The target is the minor capsid protein from a Bacillota bacterium.

Target sequence: MSKGFTVTANIDIPVHLKRIHNDAFWKFAANEWKRLYTPWVPYRTGTLSQQTTITPGEISHTVPYAYKTYNGIGMHFRKNKHPLASAEWDKAAEPSQKGKLIDAMQNYVDSGRLKL

Starting binder sequence: QLSRRQKKKYLRLIIVAFFYKAMLAIRQKFLKALDEDEEEEDYEDEDGEDEEEIKAAMKQKFKAEMEEMQKEIDRLDAELAQ

Predicted starting complex, target first:
Amino acid sequence: MSKGFTVTANIDIPVHLKRIHNDAFWKFAANEWKRLYTPWVPYRTGTLSQQTTITPGEISHTVPYAYKTYNGIGMHFRKNKHPLASAEWDKAAEPSQKGKLIDAMQNYVDSGRLKL
Amino acid sequence: QLSRRQKKKYLRLIIVAFFYKAMLAIRQKFLKALDEDEEEEDYEDEDGEDEEEIKAAMKQKFKAEMEEMQKEIDRLDAELAQ
Repeated sequence: MSKGFTVTANIDIPVHLKRIHNDAFWKFAANEWKRLYTPWVPYRTGTLSQQTTITPGEISHTVPYAYKTYNGIGMHFRKNKHPLASAEWDKAAEPSQKGKLIDAMQNYVDSGRLKL
Repeated sequence: QLSRRQKKKYLRLIIVAFFYKAMLAIRQKFLKALDEDEEEEDYEDEDGEDEEEIKAAMKQKFKAEMEEMQKEIDRLDAELAQ
């Protein structure tokens, strides 16, 4: 039963880094990326950004209107709560947030939570 | 036999690849949903004829974005293979 959309990515991992390919690492990645792009997610009641499920490497926005809001052609978004609100919020967030995602995941590995 | 610096380089590449593959995958699912005419709830507006033009514009926009993302994925995969 699809009530929105799901982002899933499969990554081929070099053998020397095979230990990062686990559920905890990819769940952290998905959760962190969702947190980082949330300021670009349109906000009327907050439900679009709040009703999400996170599984390893996967972010699901579960409200039924997520699909149309993400496509956003011709839409005007309220800016009072999320001044950066945008269609395709993952792409809009990329220029400022991709580096932060990389840093957070490298820190996750460096903190010893992931045994390399 | 990788050094700590090399491990950090590969980790960075893997994370960036994850990022672009995730952005690609969401657009693939949206293109599939548009083709399957998947509407789960009936909203009050029916835009009939304009709906097809909107769908075509969305498809073209997503296909162009996916080509950009695939180029980055190909570059990253080649770098990881070194």

All structures and binding effects described here are predicted by computation, not measured in a lab.

## Mutant 1: p.Phe30Ala

With p.Phe30Ala in its first helix, the binder is predicted to bind far better than the starting design. The phenylalanine rests against the target's Tyr67 and Asn71, whereas alanine meets target Tyr70 and makes a backbone hydrogen bond to Asn71. Removing the ring may let the helix settle closer, outweighing losses such as the hydrogen bond from binder Tyr20 to target Glu94. This mutant becomes the parent, the design on which further substitutions are made.

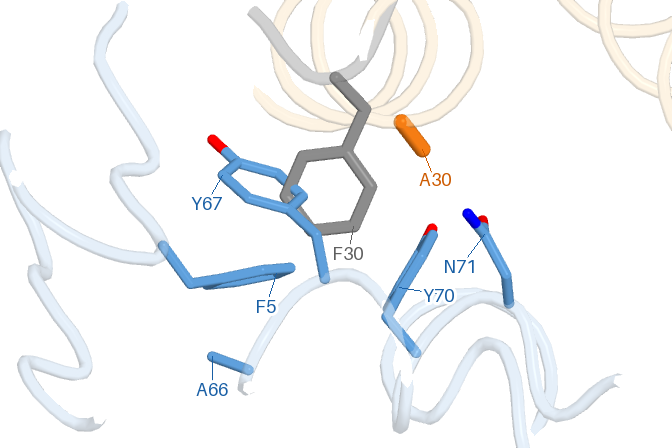
The p.Phe30Ala site, with the old side chain in gray, the new one in orange, and target residues including Tyr67, Tyr70 and Asn71 in blue. Throughout, dashed lines are the polar contacts of just the one model drawn; the text goes by what most predictions agree on, which may be fewer bonds.

## Mutant 2: p.Leu34Ser

One helical turn along, p.Leu34Ser has a strongly negative predicted effect. Leucine lies against the target's Asn71, and small, polar serine may give up that packing or weaken the helix. The mutant cannot be placed reliably on the target, so there are no new contacts to check this against. Leu34 stays.

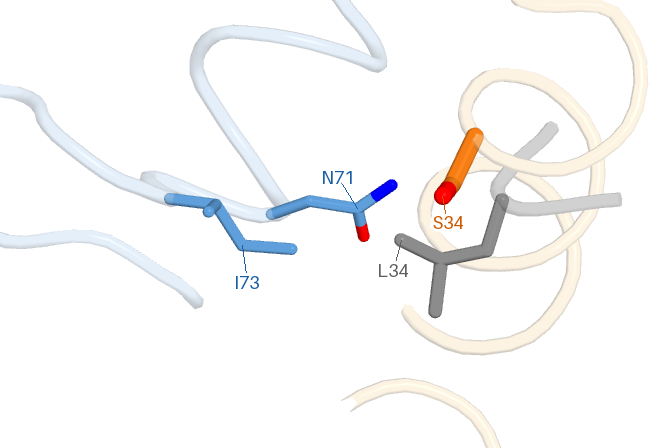
The p.Leu34Ser mutant laid onto the parent's pose, beside target Asn71 and Ile73.

## Mutant 3: p.Ile26Arg and p.Glu65Val

Combining p.Ile26Arg in the first helix with p.Glu65Val in the third is computed to be highly unfavorable. In the parent, Ile26 nestles among the target's Phe5, Val7 and Tyr70, while Glu65 forms a salt bridge with target Lys91.

No dependable bound arrangement emerges for the mutant. Forcing a charge into a hydrophobic patch is a plausible cause, but so is removing the salt bridge, and neither substitution is kept.

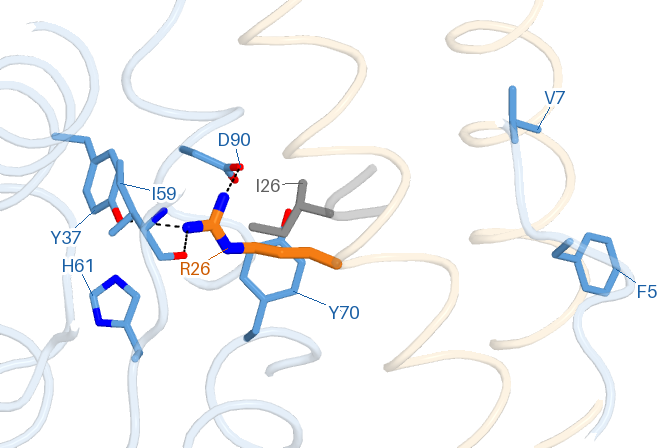
The p.Ile26Arg site among target residues including Phe5, Val7, Ile59 and Tyr70.

## Mutant 4: p.Ala17Lys

The predicted effect of p.Ala17Lys, in the first helix, is positive. Alanine only grazes the target's Ile11, but lysine packs against it, probably using the hydrocarbon stretch beneath its charged tip. Binder Arg12 also gains a hydrogen bond to target Gln106, so the benefit may not be purely local. This is the new parent.

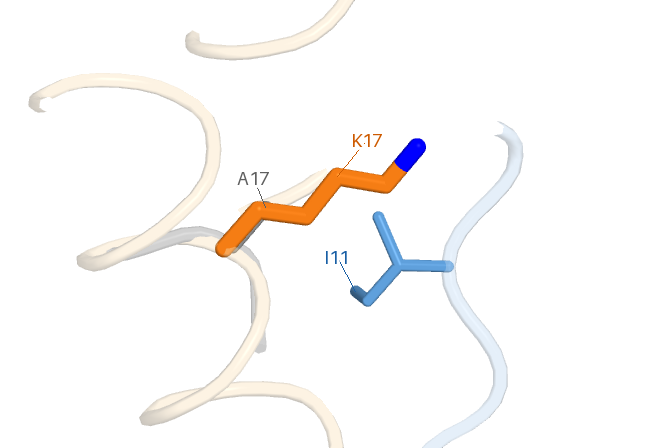
The p.Ala17Lys substitution next to target Ile11.

## Mutant 5: p.Ala25Ser

The p.Ala25Ser mutant is predicted to bind about as well as the parent. Alanine hardly reaches the target's Thr8, while serine touches this strand residue and hydrogen bonds to its backbone. Lost contacts elsewhere, including binder Tyr10 with target Leu17, may cancel the gain. The parent keeps Ala25.

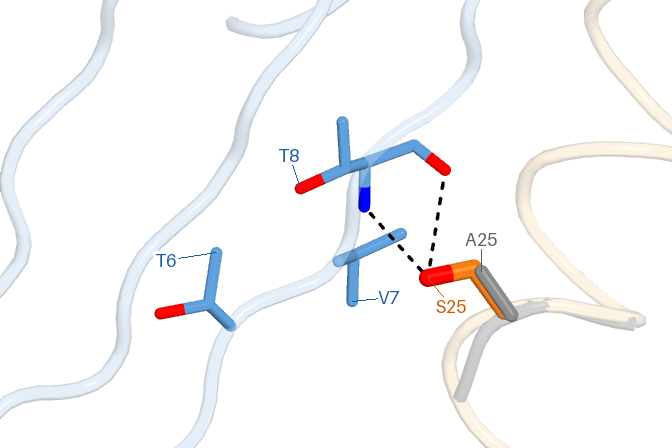
The p.Ala25Ser substitution alongside target Thr6, Val7 and Thr8.

## Mutant 6: p.Phe19Ser

Midway along the first helix, p.Phe19Ser is computed to be neutral. Phenylalanine contacts the target's Trp33, Glu94, Lys98 and Leu101, and serine retains only Lys98. Binder Met58 picks up packing on target Asn71 and Ile73, but the contacts do not really explain why so large a ring is dispensable. The parent is unchanged.

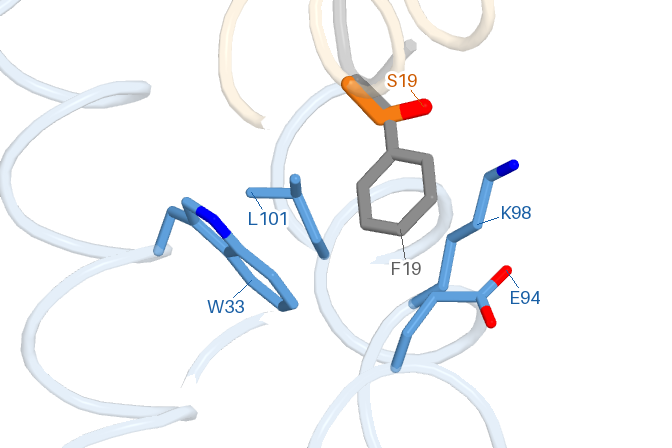
The p.Phe19Ser site with target Trp33, Glu94, Lys98 and Leu101.

## Mutant 7: p.Ala30Ile

With p.Ala30Ile, the design is predicted to bind worse. Isoleucine keeps alanine's contact with target Tyr70 and adds Tyr67, but binder Arg12 loses its hold on target Gln106, and binder Tyr10 leaves target Leu17. Like the original phenylalanine, a bulky side chain here may keep the helix from seating well. Ala30 remains.

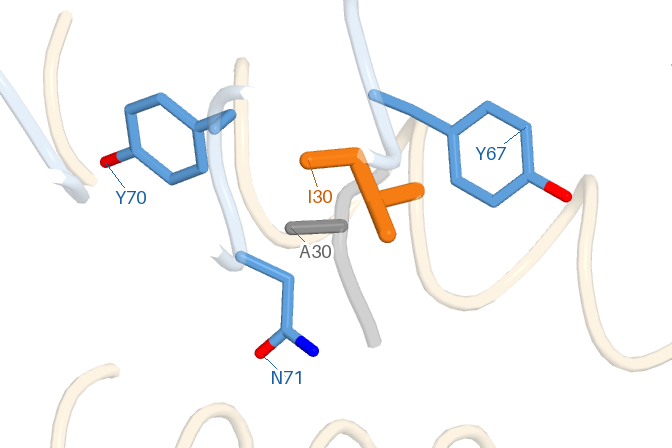
The p.Ala30Ile substitution facing target Tyr67, Tyr70 and Asn71.

## Mutant 8: p.Ala33Gln

The substitution p.Ala33Gln has essentially no predicted effect. Both residues lean on the target's Tyr67, and no other contacts change. This part of the first helix seems to have room for a longer side chain, but the amide finds no hydrogen bond partner on the target. It is not carried forward.

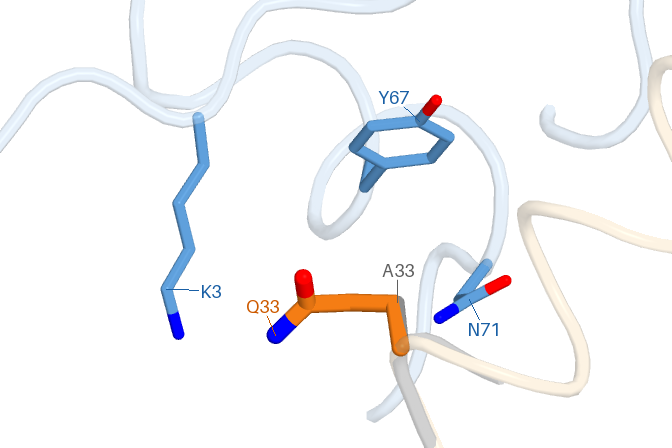
The p.Ala33Gln site near target Lys3, Tyr67 and Asn71.

## Mutant 9: p.Phe18Met and p.Ile26Ala

Together, p.Phe18Met and p.Ile26Ala are computed to be neutral. Binder Phe18 fills a hydrophobic site that includes the target's Ala9, Ile11, Trp26 and Met105, and methionine keeps only Ile11 and Trp26. Alanine at binder position 26 retains just target Phe5.

Both replacements are nonpolar, and gains such as a hydrogen bond from binder Tyr20 to target Glu94 may compensate for the thinner packing. Neither is adopted.

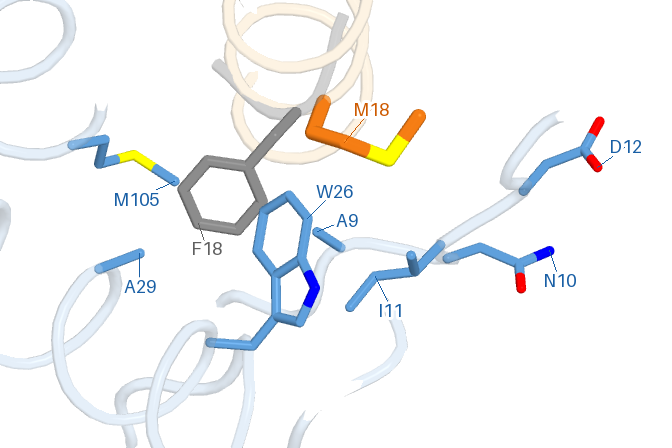
The p.Phe18Met site with target residues including Ala9, Ile11, Trp26 and Met105.

## Mutant 10: p.Ile14Leu

Predicted binding holds steady with p.Ile14Leu in the first helix. Isoleucine touches the target's Pro14, Ile20 and Trp26, while its differently branched isomer reaches only Pro14. Exact shape appears to matter little here, and the parent retains Ile14.

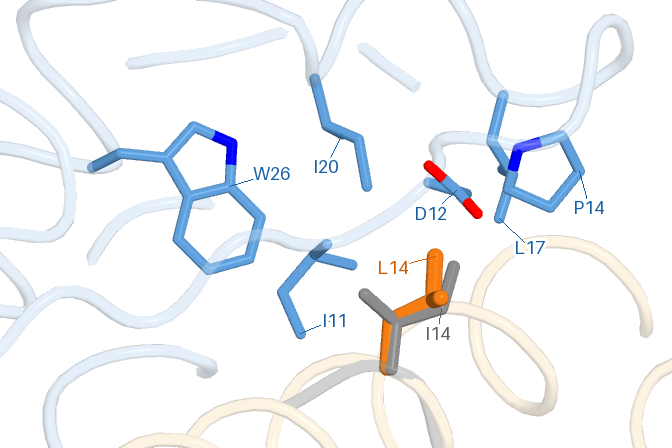
The p.Ile14Leu substitution among target residues including Pro14, Ile20 and Trp26.

## Mutant 11: p.Arg27Val

The p.Arg27Val mutant is predicted to bind neither better nor worse. Arginine forms salt bridges with the target's Glu88 and Asp90 and a hydrogen bond to its Tyr70, whereas valine merely brushes Tyr70. Such polar contacts may add little net benefit because water competes for the same groups. Arg27 stays.

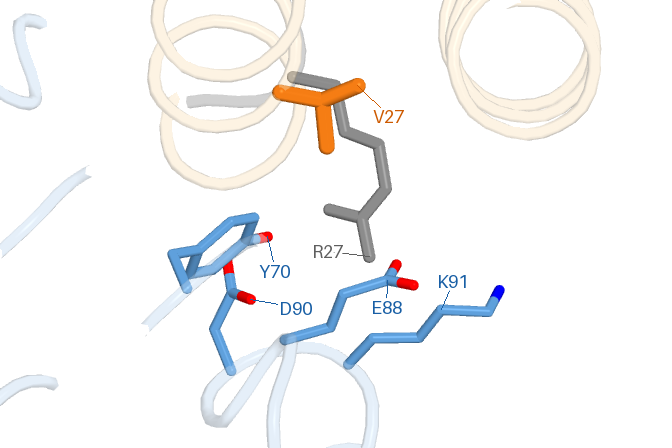
The p.Arg27Val site beside target Tyr70, Glu88, Asp90 and Lys91.

## Mutant 12: p.Ala22Met and p.Met23Glu

The neighboring first-helix substitutions p.Ala22Met and p.Met23Glu are computed to be favorable. Where Ala22 scarcely touches the target's Val7 and Ala9, Met22 packs against both and extends to target Ile59. Glu23 gives up methionine's contacts with target Lys91 and Glu94 and puts a negative charge near the acidic Asp90 and Glu94. In the binder's third helix, Glu51 and Met58 gain contact with target Ile73.

Filling hydrophobic space looks the likelier source of the gain, but neither substitution is tested alone. Both pass into the new parent.

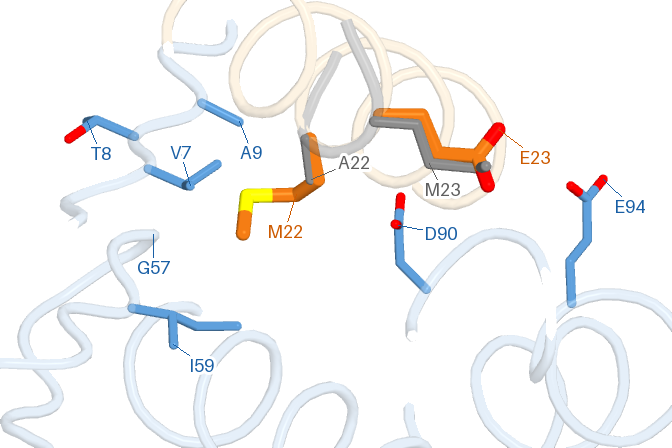
The p.Ala22Met and p.Met23Glu substitutions with target residues including Val7, Ala9, Ile59, Asp90 and Glu94.

## Mutant 13: p.Tyr10Phe and p.Ala30Leu

A mutant carrying p.Tyr10Phe and p.Ala30Leu is predicted to bind far worse. The ring at binder position 10 shifts from target Leu17 to His16. Leu30 contacts target Tyr67 and Tyr70 but lacks alanine's backbone hydrogen bond to Asn71. Crowding at position 30 would fit the phenylalanine and isoleucine results, though a cost from p.Tyr10Phe cannot be excluded. Both are dropped.

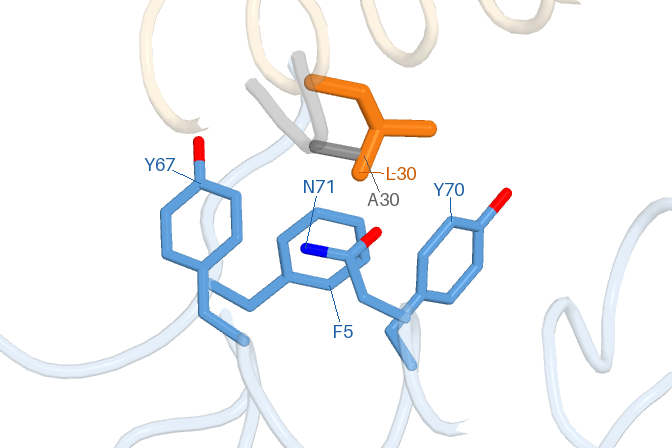
The p.Ala30Leu site with target Phe5, Tyr67, Tyr70 and Asn71.

## Mutant 14: p.Lys7Phe

Near the start of the first helix, p.Lys7Phe has a neutral predicted effect. Lysine lies against the target's Leu17 and Leu116, and phenylalanine keeps Leu17 while exchanging Leu116 for Val109. This looks like an even trade of nonpolar contacts, and Lys7 is retained.

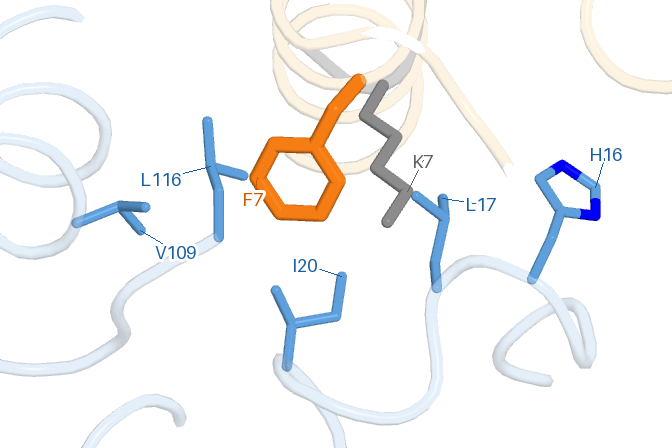
The p.Lys7Phe substitution near target residues including Leu17, Val109 and Leu116.

## Mutant 15: p.Lys21Arg

The substitution p.Lys21Arg is computed to make little difference. Both side chains run along the target's Ala9 and Ile11 and hydrogen bond to the backbone of its Asn10. Either long, positively charged residue seems to suit this loop. The parent stands.

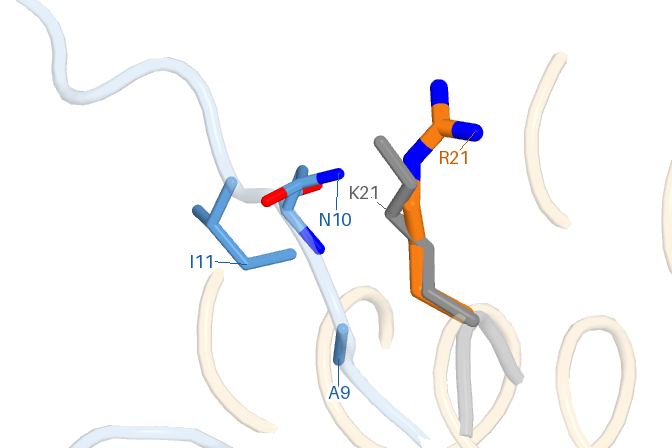
The p.Lys21Arg site along target Ala9, Asn10 and Ile11.

## Mutant 16: p.Lys8Arg

With p.Lys8Arg, the design is predicted to bind much like the parent. Arginine preserves lysine's salt bridge to the target's Asp110 and adds contact with its Leu116. The shared charge probably makes them interchangeable here, and the substitution is not kept.

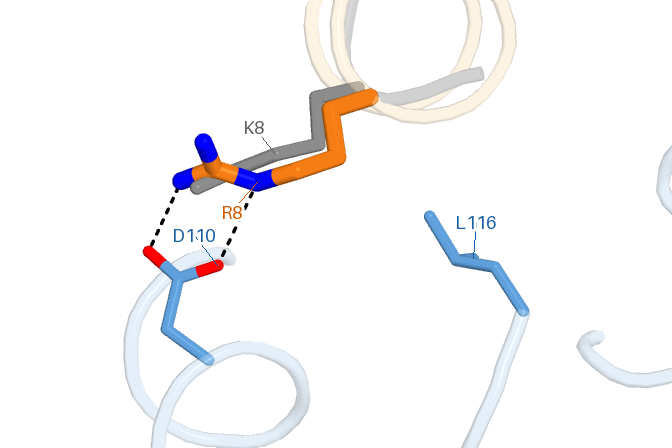
The p.Lys8Arg substitution beside target Asp110 and Leu116.

## What the target wants

The best design overall is mutant 12, which carries p.Ala17Lys, p.Ala22Met, p.Met23Glu and p.Phe30Ala. It is predicted to bind far better than the starting design, with a confidently modelled interface.

Final binder sequence: QLSRRQKKKYLRLIIVKFFYKMELAIRQKALKALDEDEEEEDYEDEDGEDEEEIKAAMKQKFKAEMEEMQKEIDRLDAELAQ

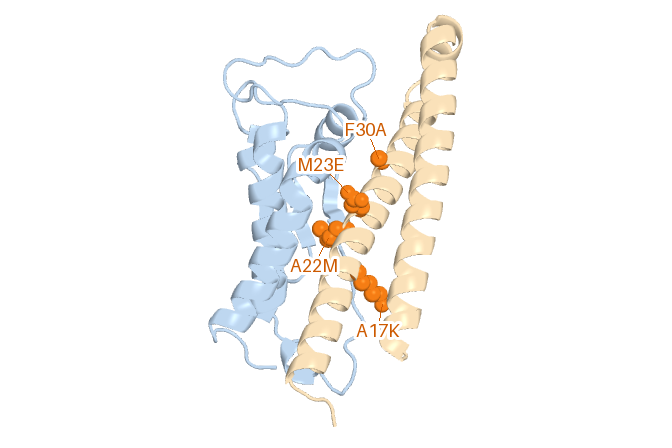
The final complex, with the target in pale blue, the binder in pale orange, and side chains that differ from the start as orange spheres.

The predictions favor a long first helix with a hydrophobic face, built from binder Leu11, Ile14, Ile15, Phe18, Phe19, Met22 and Ile26, while the third helix adds packing around target Ile73. The clearest preference is for a small residue at binder position 30, where alanine fits against target Tyr70 and Asn71.

They also favor longer reach at binder position 17, where lysine meets target Ile11, and the binder's Met22 and Glu23 as a pair. Lysine and arginine serve equally at binder positions 8 and 21. Smaller side chains are tolerated at 19 and 27, and at 18 and 26 together, so extensive contact does not make a residue essential.

The main thing to avoid is bulk at binder position 30. The predictions also favor leucine over serine at 34 and, less certainly because they change together in the unfavorable mutant, keeping position 26 nonpolar and the binder's Glu65 paired with target Lys91.